# Substitutions in a nanobody against a Bacillaceae RNA-binding protein

The target was an RNA-binding protein from Bacillaceae: MAGFDLQNSIINNIIKEERFVTVYTTKKGVPIRCKITGNDKFTLLLDVEGKQQLVFKSGISTISAGKQVIKF

The starting nanobody, numbered sequentially along its chain, was: QLQLVESGGGLVQAGGSLRLSCTASGFTYGTGWFRQGPGKEREFVASIFRSDGDTFYADSVKGRFTISRDNAKNTLYLQMNSLKSEDTAVYYCATYTYSGSSSLLLKPEVYWGKGTRVTVSS

Co-folded model of the target and the binder:
């Protein structure tokens, strides 16, 4: 499948620009203020207070980057 | 060791306003408000982050509630406007951080206050 993925394009720009984002999980947890440092088909790598955390995209509800909002 | 004490709850009519306060011995990475309505699970309301002071709101309260923090008084506030019956809940102040874990799901360490009750009448 020739795959332009608008969602991945937005995420990759966030990574390139080193923007802080807020990530909210599907389990109604607490919001995570972090940078995104990696993006692949199933996962994101987050920098949370200087610590790298690997998360599955299936566990994410929302990424908020200023006015840009990605809903999963 | 971390102690959080909420105040300002009470009975208020729909459409009204109420301001909650939370005094803490200290705030960590993220600090915010959660609530638990009758027969419901505890849900996120709003948070403010130590790193940059940015805020995040649940969709259900966005535009009606405002979180703020007074660092000199170690006090967190929640201004609640345009209150609805659905806002009836016990409101909890919380501060949280993330442990160094390689977990595939992030699990925060959360320190909870004892809660303050808000009842919104029609």

All structures and effects on binding described here were computed, and none has been tested by experiment.

Trial 1. D52Y replaced an aspartate in the binder's CDR2 loop that formed a salt bridge with the target's Arg33. The predicted effect was strongly negative, and the starting design remained the template, the best design so far. The variant could not be placed reliably on the target. Tyrosine probably cost a useful charge pairing while adding bulk beside the arginine.

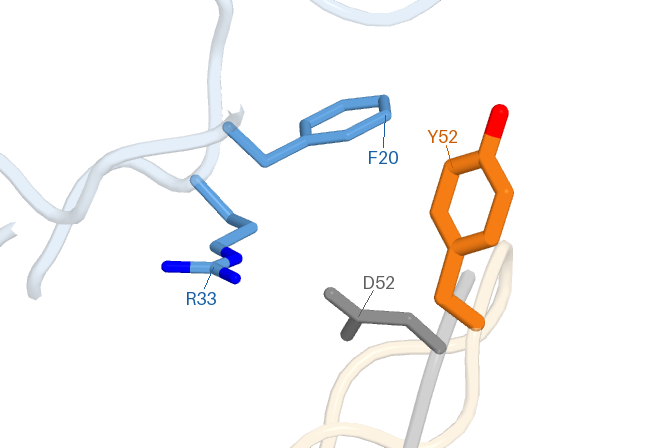
D52Y, with the old side chain in gray, the new one in orange and the target's Phe20 and Arg33 in blue. Throughout, dashed lines are the polar contacts of just the one model drawn; some don't hold up in repeat predictions, and the text doesn't count them.

Trial 2. Y96F removed the hydroxyl from a tyrosine early in CDR3, which rested against the target's Val30 and hydrogen-bonded to the backbone of Pro31. The variant was far inferior by the score. Its binding position was uncertain, but since phenylalanine keeps the ring, the missing hydrogen bond donor was the likely cause.

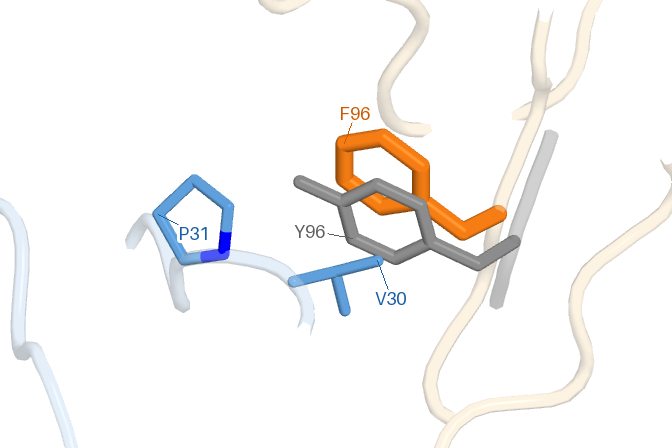
Y96F beside the target's Val30 and Pro31.

Trial 3. D54Q exchanged another CDR2 aspartate, which lay against the target's Arg33 and made a salt bridge with it, for a longer, neutral amide. The predicted effect was negative. No dependable model of the complex emerged, leaving it unclear whether the altered charge, the added length or a change in loop shape was responsible.

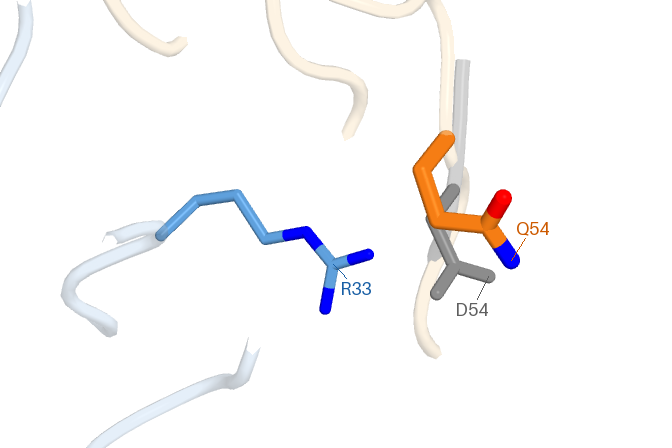
D54Q next to the target's Arg33.

Trial 4. Y29D changed a CDR1 tyrosine that lay against the target's Arg33 and Glu49 and hydrogen-bonded to the Arg33 backbone. By the score, the result was far inferior to the template. The new contacts could not be established. Aspartate is short, lacks a side-chain donor and would bring negative charge close to Glu49, any of which may have hurt.

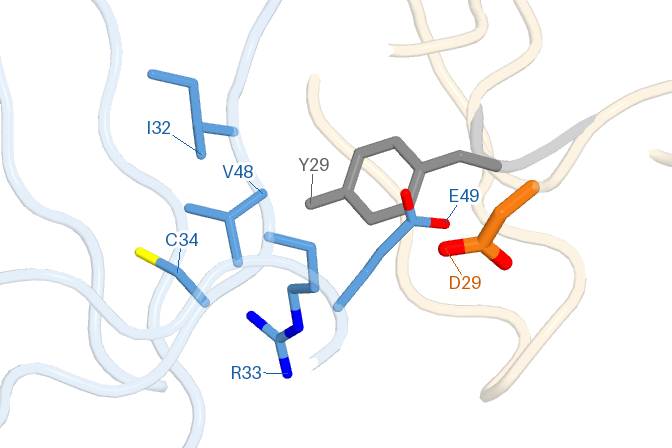
Y29D overlaid on the template's pose, with target residues Ile32, Arg33, Cys34, Val48 and Glu49.

Trial 5. Y29V put a small, branched hydrophobic residue in place of the same tyrosine, beside the target's Arg33 and Glu49. This had a large negative predicted effect, and the nanobody found no convincing placement. Valine is uncharged, so repulsion could not account for this loss. More plausibly, it lacked the reach and hydrogen bonding of the original side chain.

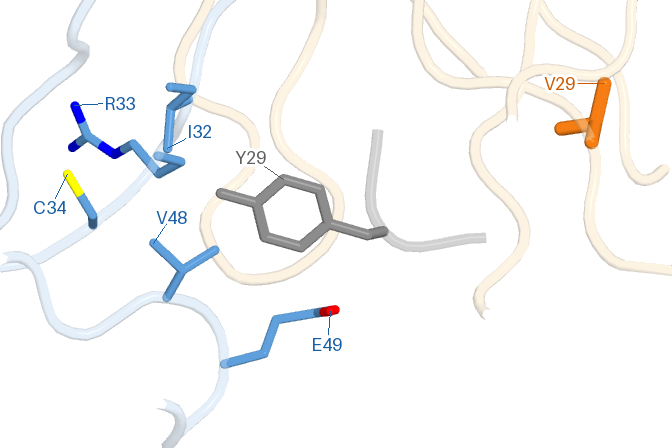
Y29V overlaid on the template's pose, near the target's Ile32, Arg33 and Glu49.

Trial 6. Y29E offered a flexible, acidic side chain where the binder's tyrosine met the target's Arg33 and Glu49. The variant proved far inferior by the score, with no trustworthy geometry to inspect. Glutamate reaches farther than aspartate, but it presumably had the same difficulty in presenting a carboxylate, with no hydrogen to donate, to an acidic neighbor.

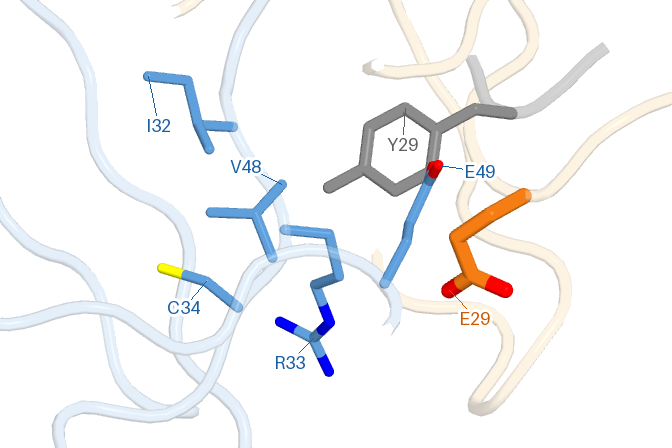
Y29E among the target's Ile32, Arg33, Cys34, Val48 and Glu49.

Trial 7. F56Y added a hydroxyl to the binder's Phe56, at the end of CDR2, whose ring covered the target's Thr22, Tyr24, Pro31 and Ser64. The predicted effect was strongly negative. The modeled arrangement was too uncertain for contacts to explain why so small an addition was poorly tolerated in this template.

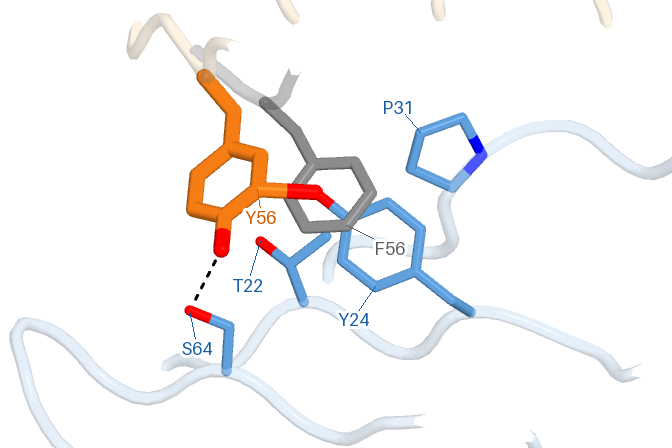
F56Y facing the target's Thr22, Tyr24, Pro31 and Ser64.

Trial 8. S101E introduced a negative charge at a CDR3 serine that only grazed the target's Gln53. The predicted effect was neutral, and the template was kept. Glutamate made no consistent contact with the target. This position probably pointed mostly toward solvent, where a charged side chain can stay hydrated without adding to the interface or disturbing it.

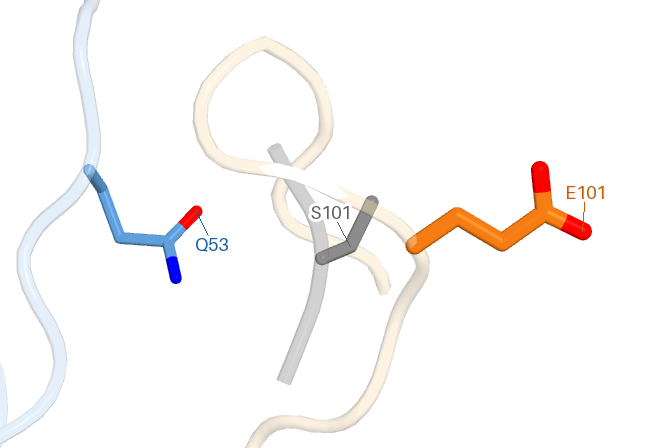
S101E near the target's Gln53.

Trial 9. Y29H placed a smaller, nitrogen-containing ring where tyrosine touched the target's Arg33 and Glu49 and bonded to the Arg33 backbone. The variant was superior by the score and became the template. Histidine preserved those contacts and added a hydrogen bond to Glu49. Its two ring nitrogens probably suited this polar spot, letting one flat side chain engage both the backbone and the nearby carboxylate.

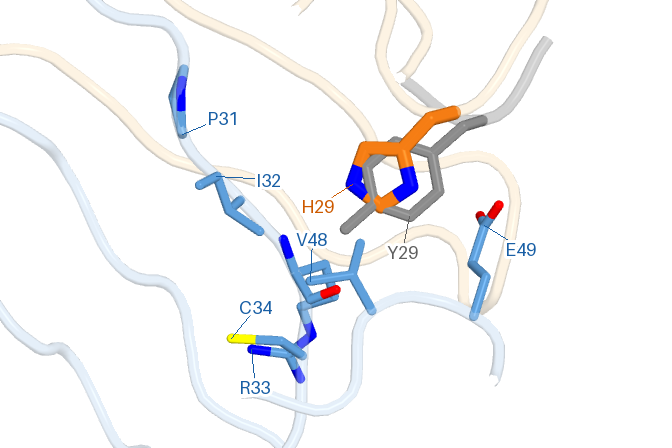
Y29H with the target's Pro31, Ile32, Arg33, Cys34, Val48 and Glu49.

Trial 10. Y96H, made on the template carrying His29, applied the same exchange to the tyrosine that contacted the target's Val30 and bonded to the Pro31 backbone. Here the predicted effect was large and negative, and the complex was poorly defined. Histidine can donate a hydrogen bond, but its shorter, more polar side chain may have neither reached the backbone nor covered the valine well.

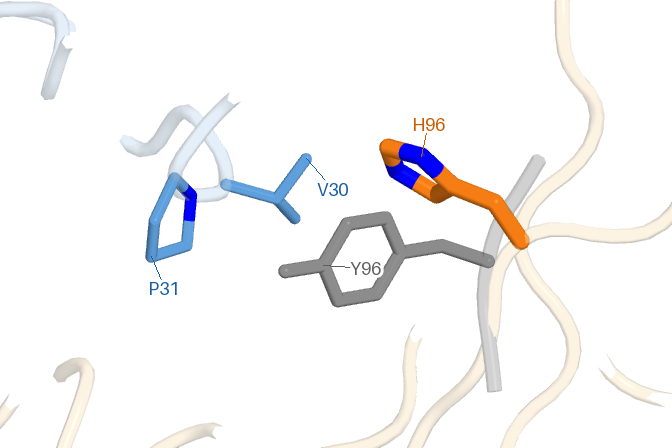
Y96H overlaid on the template's pose, beside the target's Val30 and Pro31.

Trial 11. Y96W enlarged the aromatic group that sat on the target's Val30 and hydrogen-bonded to the Pro31 backbone. The variant was about level with the template by the score and was not carried forward. Tryptophan retained the hydrogen bond and lay against both Val30 and Pro31. Its indole NH apparently stood in for the tyrosine hydroxyl, combining a donor with a broad nonpolar face.

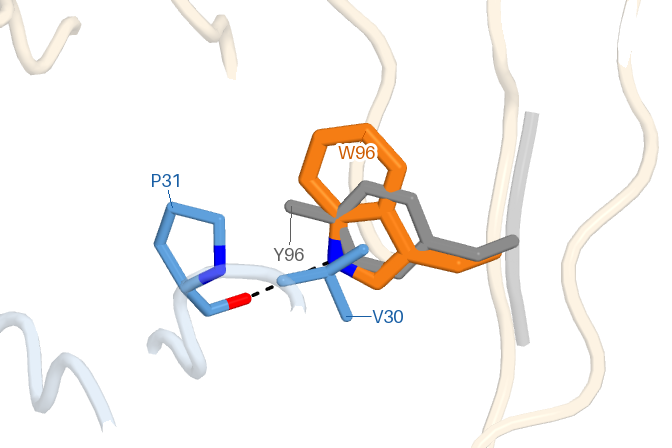
Y96W against the target's Val30 and Pro31.

Trial 12. Y96F was tried again, now with His29 present, at the tyrosine that touched the target's Val30 and bonded to the Pro31 backbone. It was once more far inferior by the score and gave no reliable binding mode. The same result on two templates strengthened the inference that an aromatic ring without a donor was insufficient here.

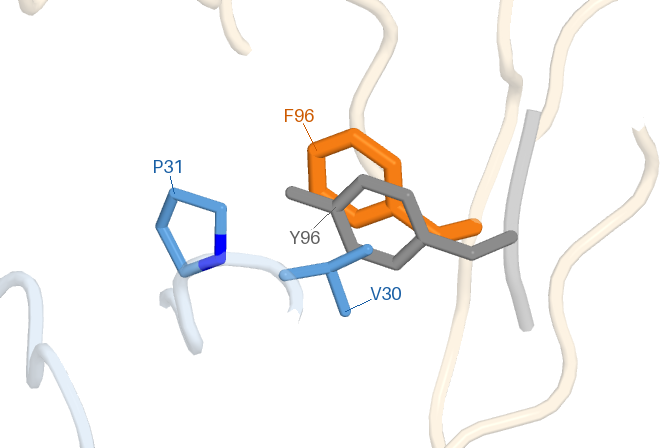
Y96F in the His29 template, with the target's Val30 and Pro31.

Trial 13. L104Y replaced a CDR3 leucine that, in this template, leaned on the target's Leu54. The predicted effect was negligible, so leucine stayed. Tyrosine contacted both Leu54 and the target's own Phe56, and its backbone hydrogen-bonded to that of Leu54. Such a bond needs no particular side chain, and the contacts did not explain why the extra packing brought no benefit.

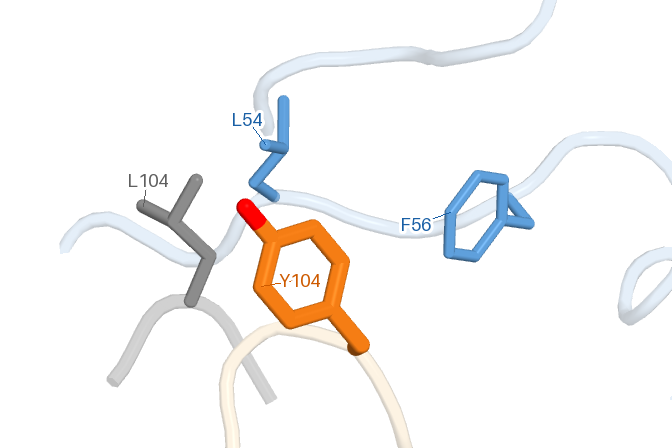
L104Y with the earlier binder overlaid on the new pose, beside the target's Leu54 and Phe56.

Trial 14. F56N swapped the binder's Phe56, then in contact with the target's Thr22, Tyr24 and Pro31, for a small polar amide. By the score this substitution was far inferior, and the nanobody's position could not be pinned down. Asparagine probably left much of the patch uncovered, since tyrosine and proline rings offer surfaces that pair well with an aromatic partner.

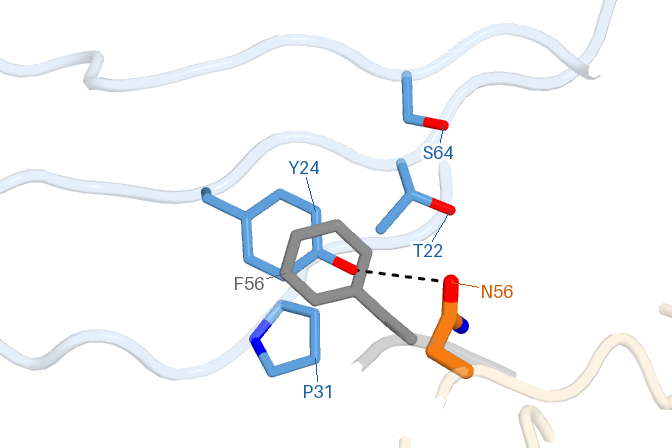
F56N opposite the target's Thr22, Tyr24, Pro31 and Ser64.

Trial 15. H29F put a nonpolar ring in place of the histidine that lay against the target's Arg33 and Glu49 and hydrogen-bonded to both. The predicted effect was strongly negative, with no credible arrangement of the two proteins. Phenylalanine can offer flat packing but no conventional side-chain hydrogen bond, which suggested that the polar atoms of histidine and tyrosine mattered at this position.

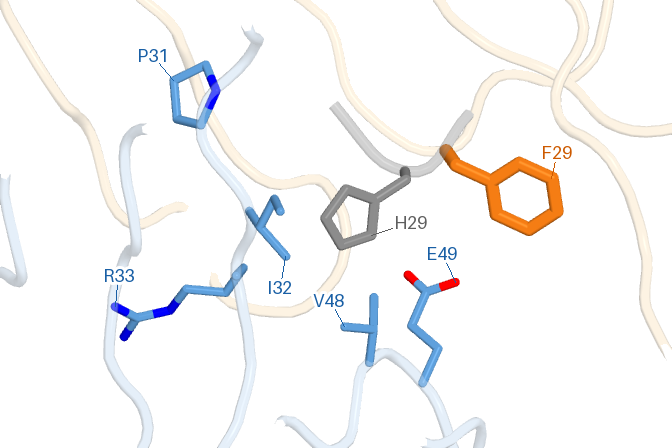
H29F overlaid on the template's pose, near the target's Pro31, Ile32, Arg33, Val48 and Glu49.

Trial 16. D54G removed the CDR2 side chain that rested on the target's Arg33 and formed a salt bridge with it. The predicted effect was positive, and Gly54 joined His29 in the template. Glycine only brushed Arg33, while the binder's Asp52 gained contact with the target's Phe20. Glutamine had also removed the charge and fared worse, so the benefit may have come from glycine's small size or backbone freedom letting the loop settle differently.

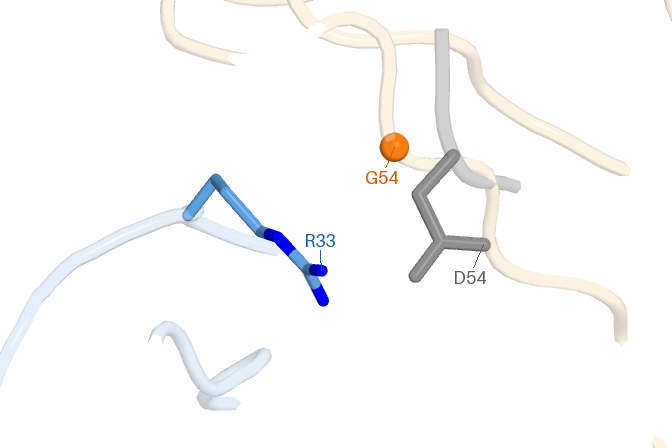
D54G beside the target's Arg33.

Trial 17. F56Y was repeated on the template with His29 and Gly54, where the binder's phenylalanine touched the target's Thr22, Tyr24, Pro31 and Ser64. The variant was roughly equivalent by the score, and phenylalanine was retained. Tyrosine kept those contacts and added a hydrogen bond to the target's Thr62, which perhaps only repaid the cost of taking the hydroxyl out of water. The contrast with trial 7 suggested that tolerance for it depended on the rest of the binder.

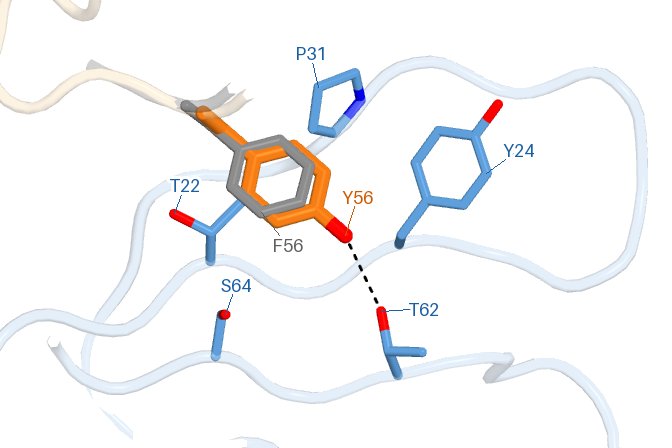
F56Y with the target's Thr22, Tyr24, Pro31, Thr62 and Ser64.

Trial 18. Y96W was also repeated, replacing a tyrosine that now lay against both Val30 and Pro31 of the target and bonded to the Pro31 backbone. The variant was superior by the score and became the template. Tryptophan made the same contacts, and the binder's Val110 newly touched Val30. The larger ring may have helped CDR3 close around that valine. Only Gly54 distinguished this variant from the one in trial 11, so the benefit appeared to depend on it.

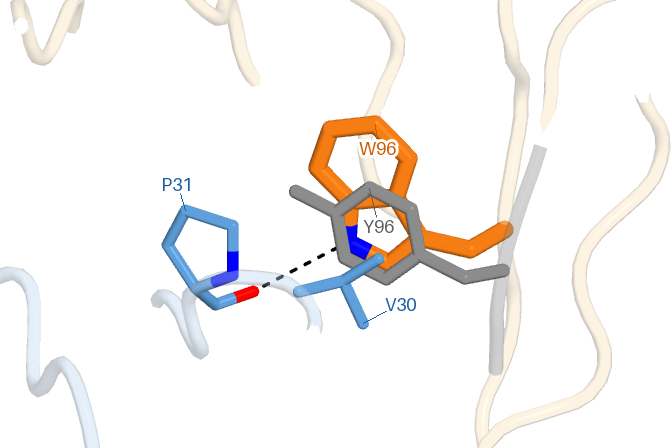
Y96W in the template with His29 and Gly54, beside the target's Val30 and Pro31.

The best design overall carried Y29H+D54G+Y96W. It was far superior to the start by the score, although its interface was predicted with only moderate confidence.

Its sequence was: QLQLVESGGGLVQAGGSLRLSCTASGFTHGTGWFRQGPGKEREFVASIFRSDGGTFYADSVKGRFTISRDNAKNTLYLQMNSLKSEDTAVYYCATWTYSGSSSLLLKPEVYWGKGTRVTVSS

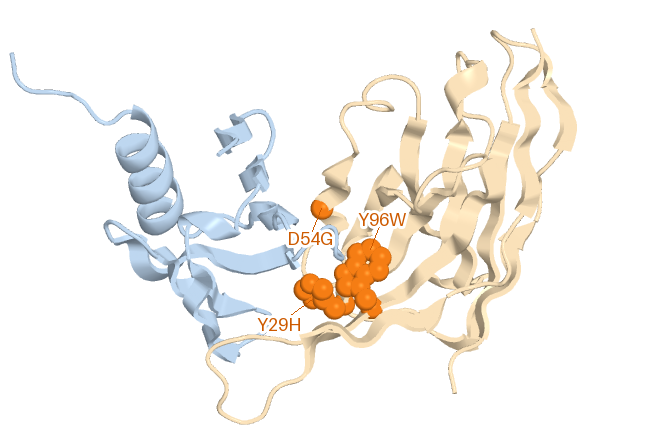
The final complex, with the target in pale blue, the binder in pale orange and the Y29H+D54G+Y96W positions as orange spheres.

Against this target, the predictions favored a binder that covered Val30 and Pro31 and hydrogen-bonded to the backbone there. Binder position 96 did best with a large aromatic residue bearing a donor, with tryptophan ahead of tyrosine once Gly54 was present. In the final model, the binder's Phe34, Tyr98, Pro108 and Val110 also gathered around Val30. Binder position 56 favored an aromatic ring over the target's Thr22, Tyr24 and Pro31, and phenylalanine was the safer choice across templates.

Around the target's Arg33 and Glu49, the predictions favored a hydrogen-bonding ring at binder position 29, preferably histidine, along with aspartate at 52 and glycine at 54. The salt bridge from position 54 was dispensable, while the one from Asp52 persisted in the best design.

The choices predicted to weaken binding were acidic or purely nonpolar residues at 29, tyrosine at 52, glutamine at 54, asparagine at 56, and phenylalanine or histidine at 96. The substitutions tried at 101 and 104 made little difference, and extra modeled contacts alone did not ensure a better design.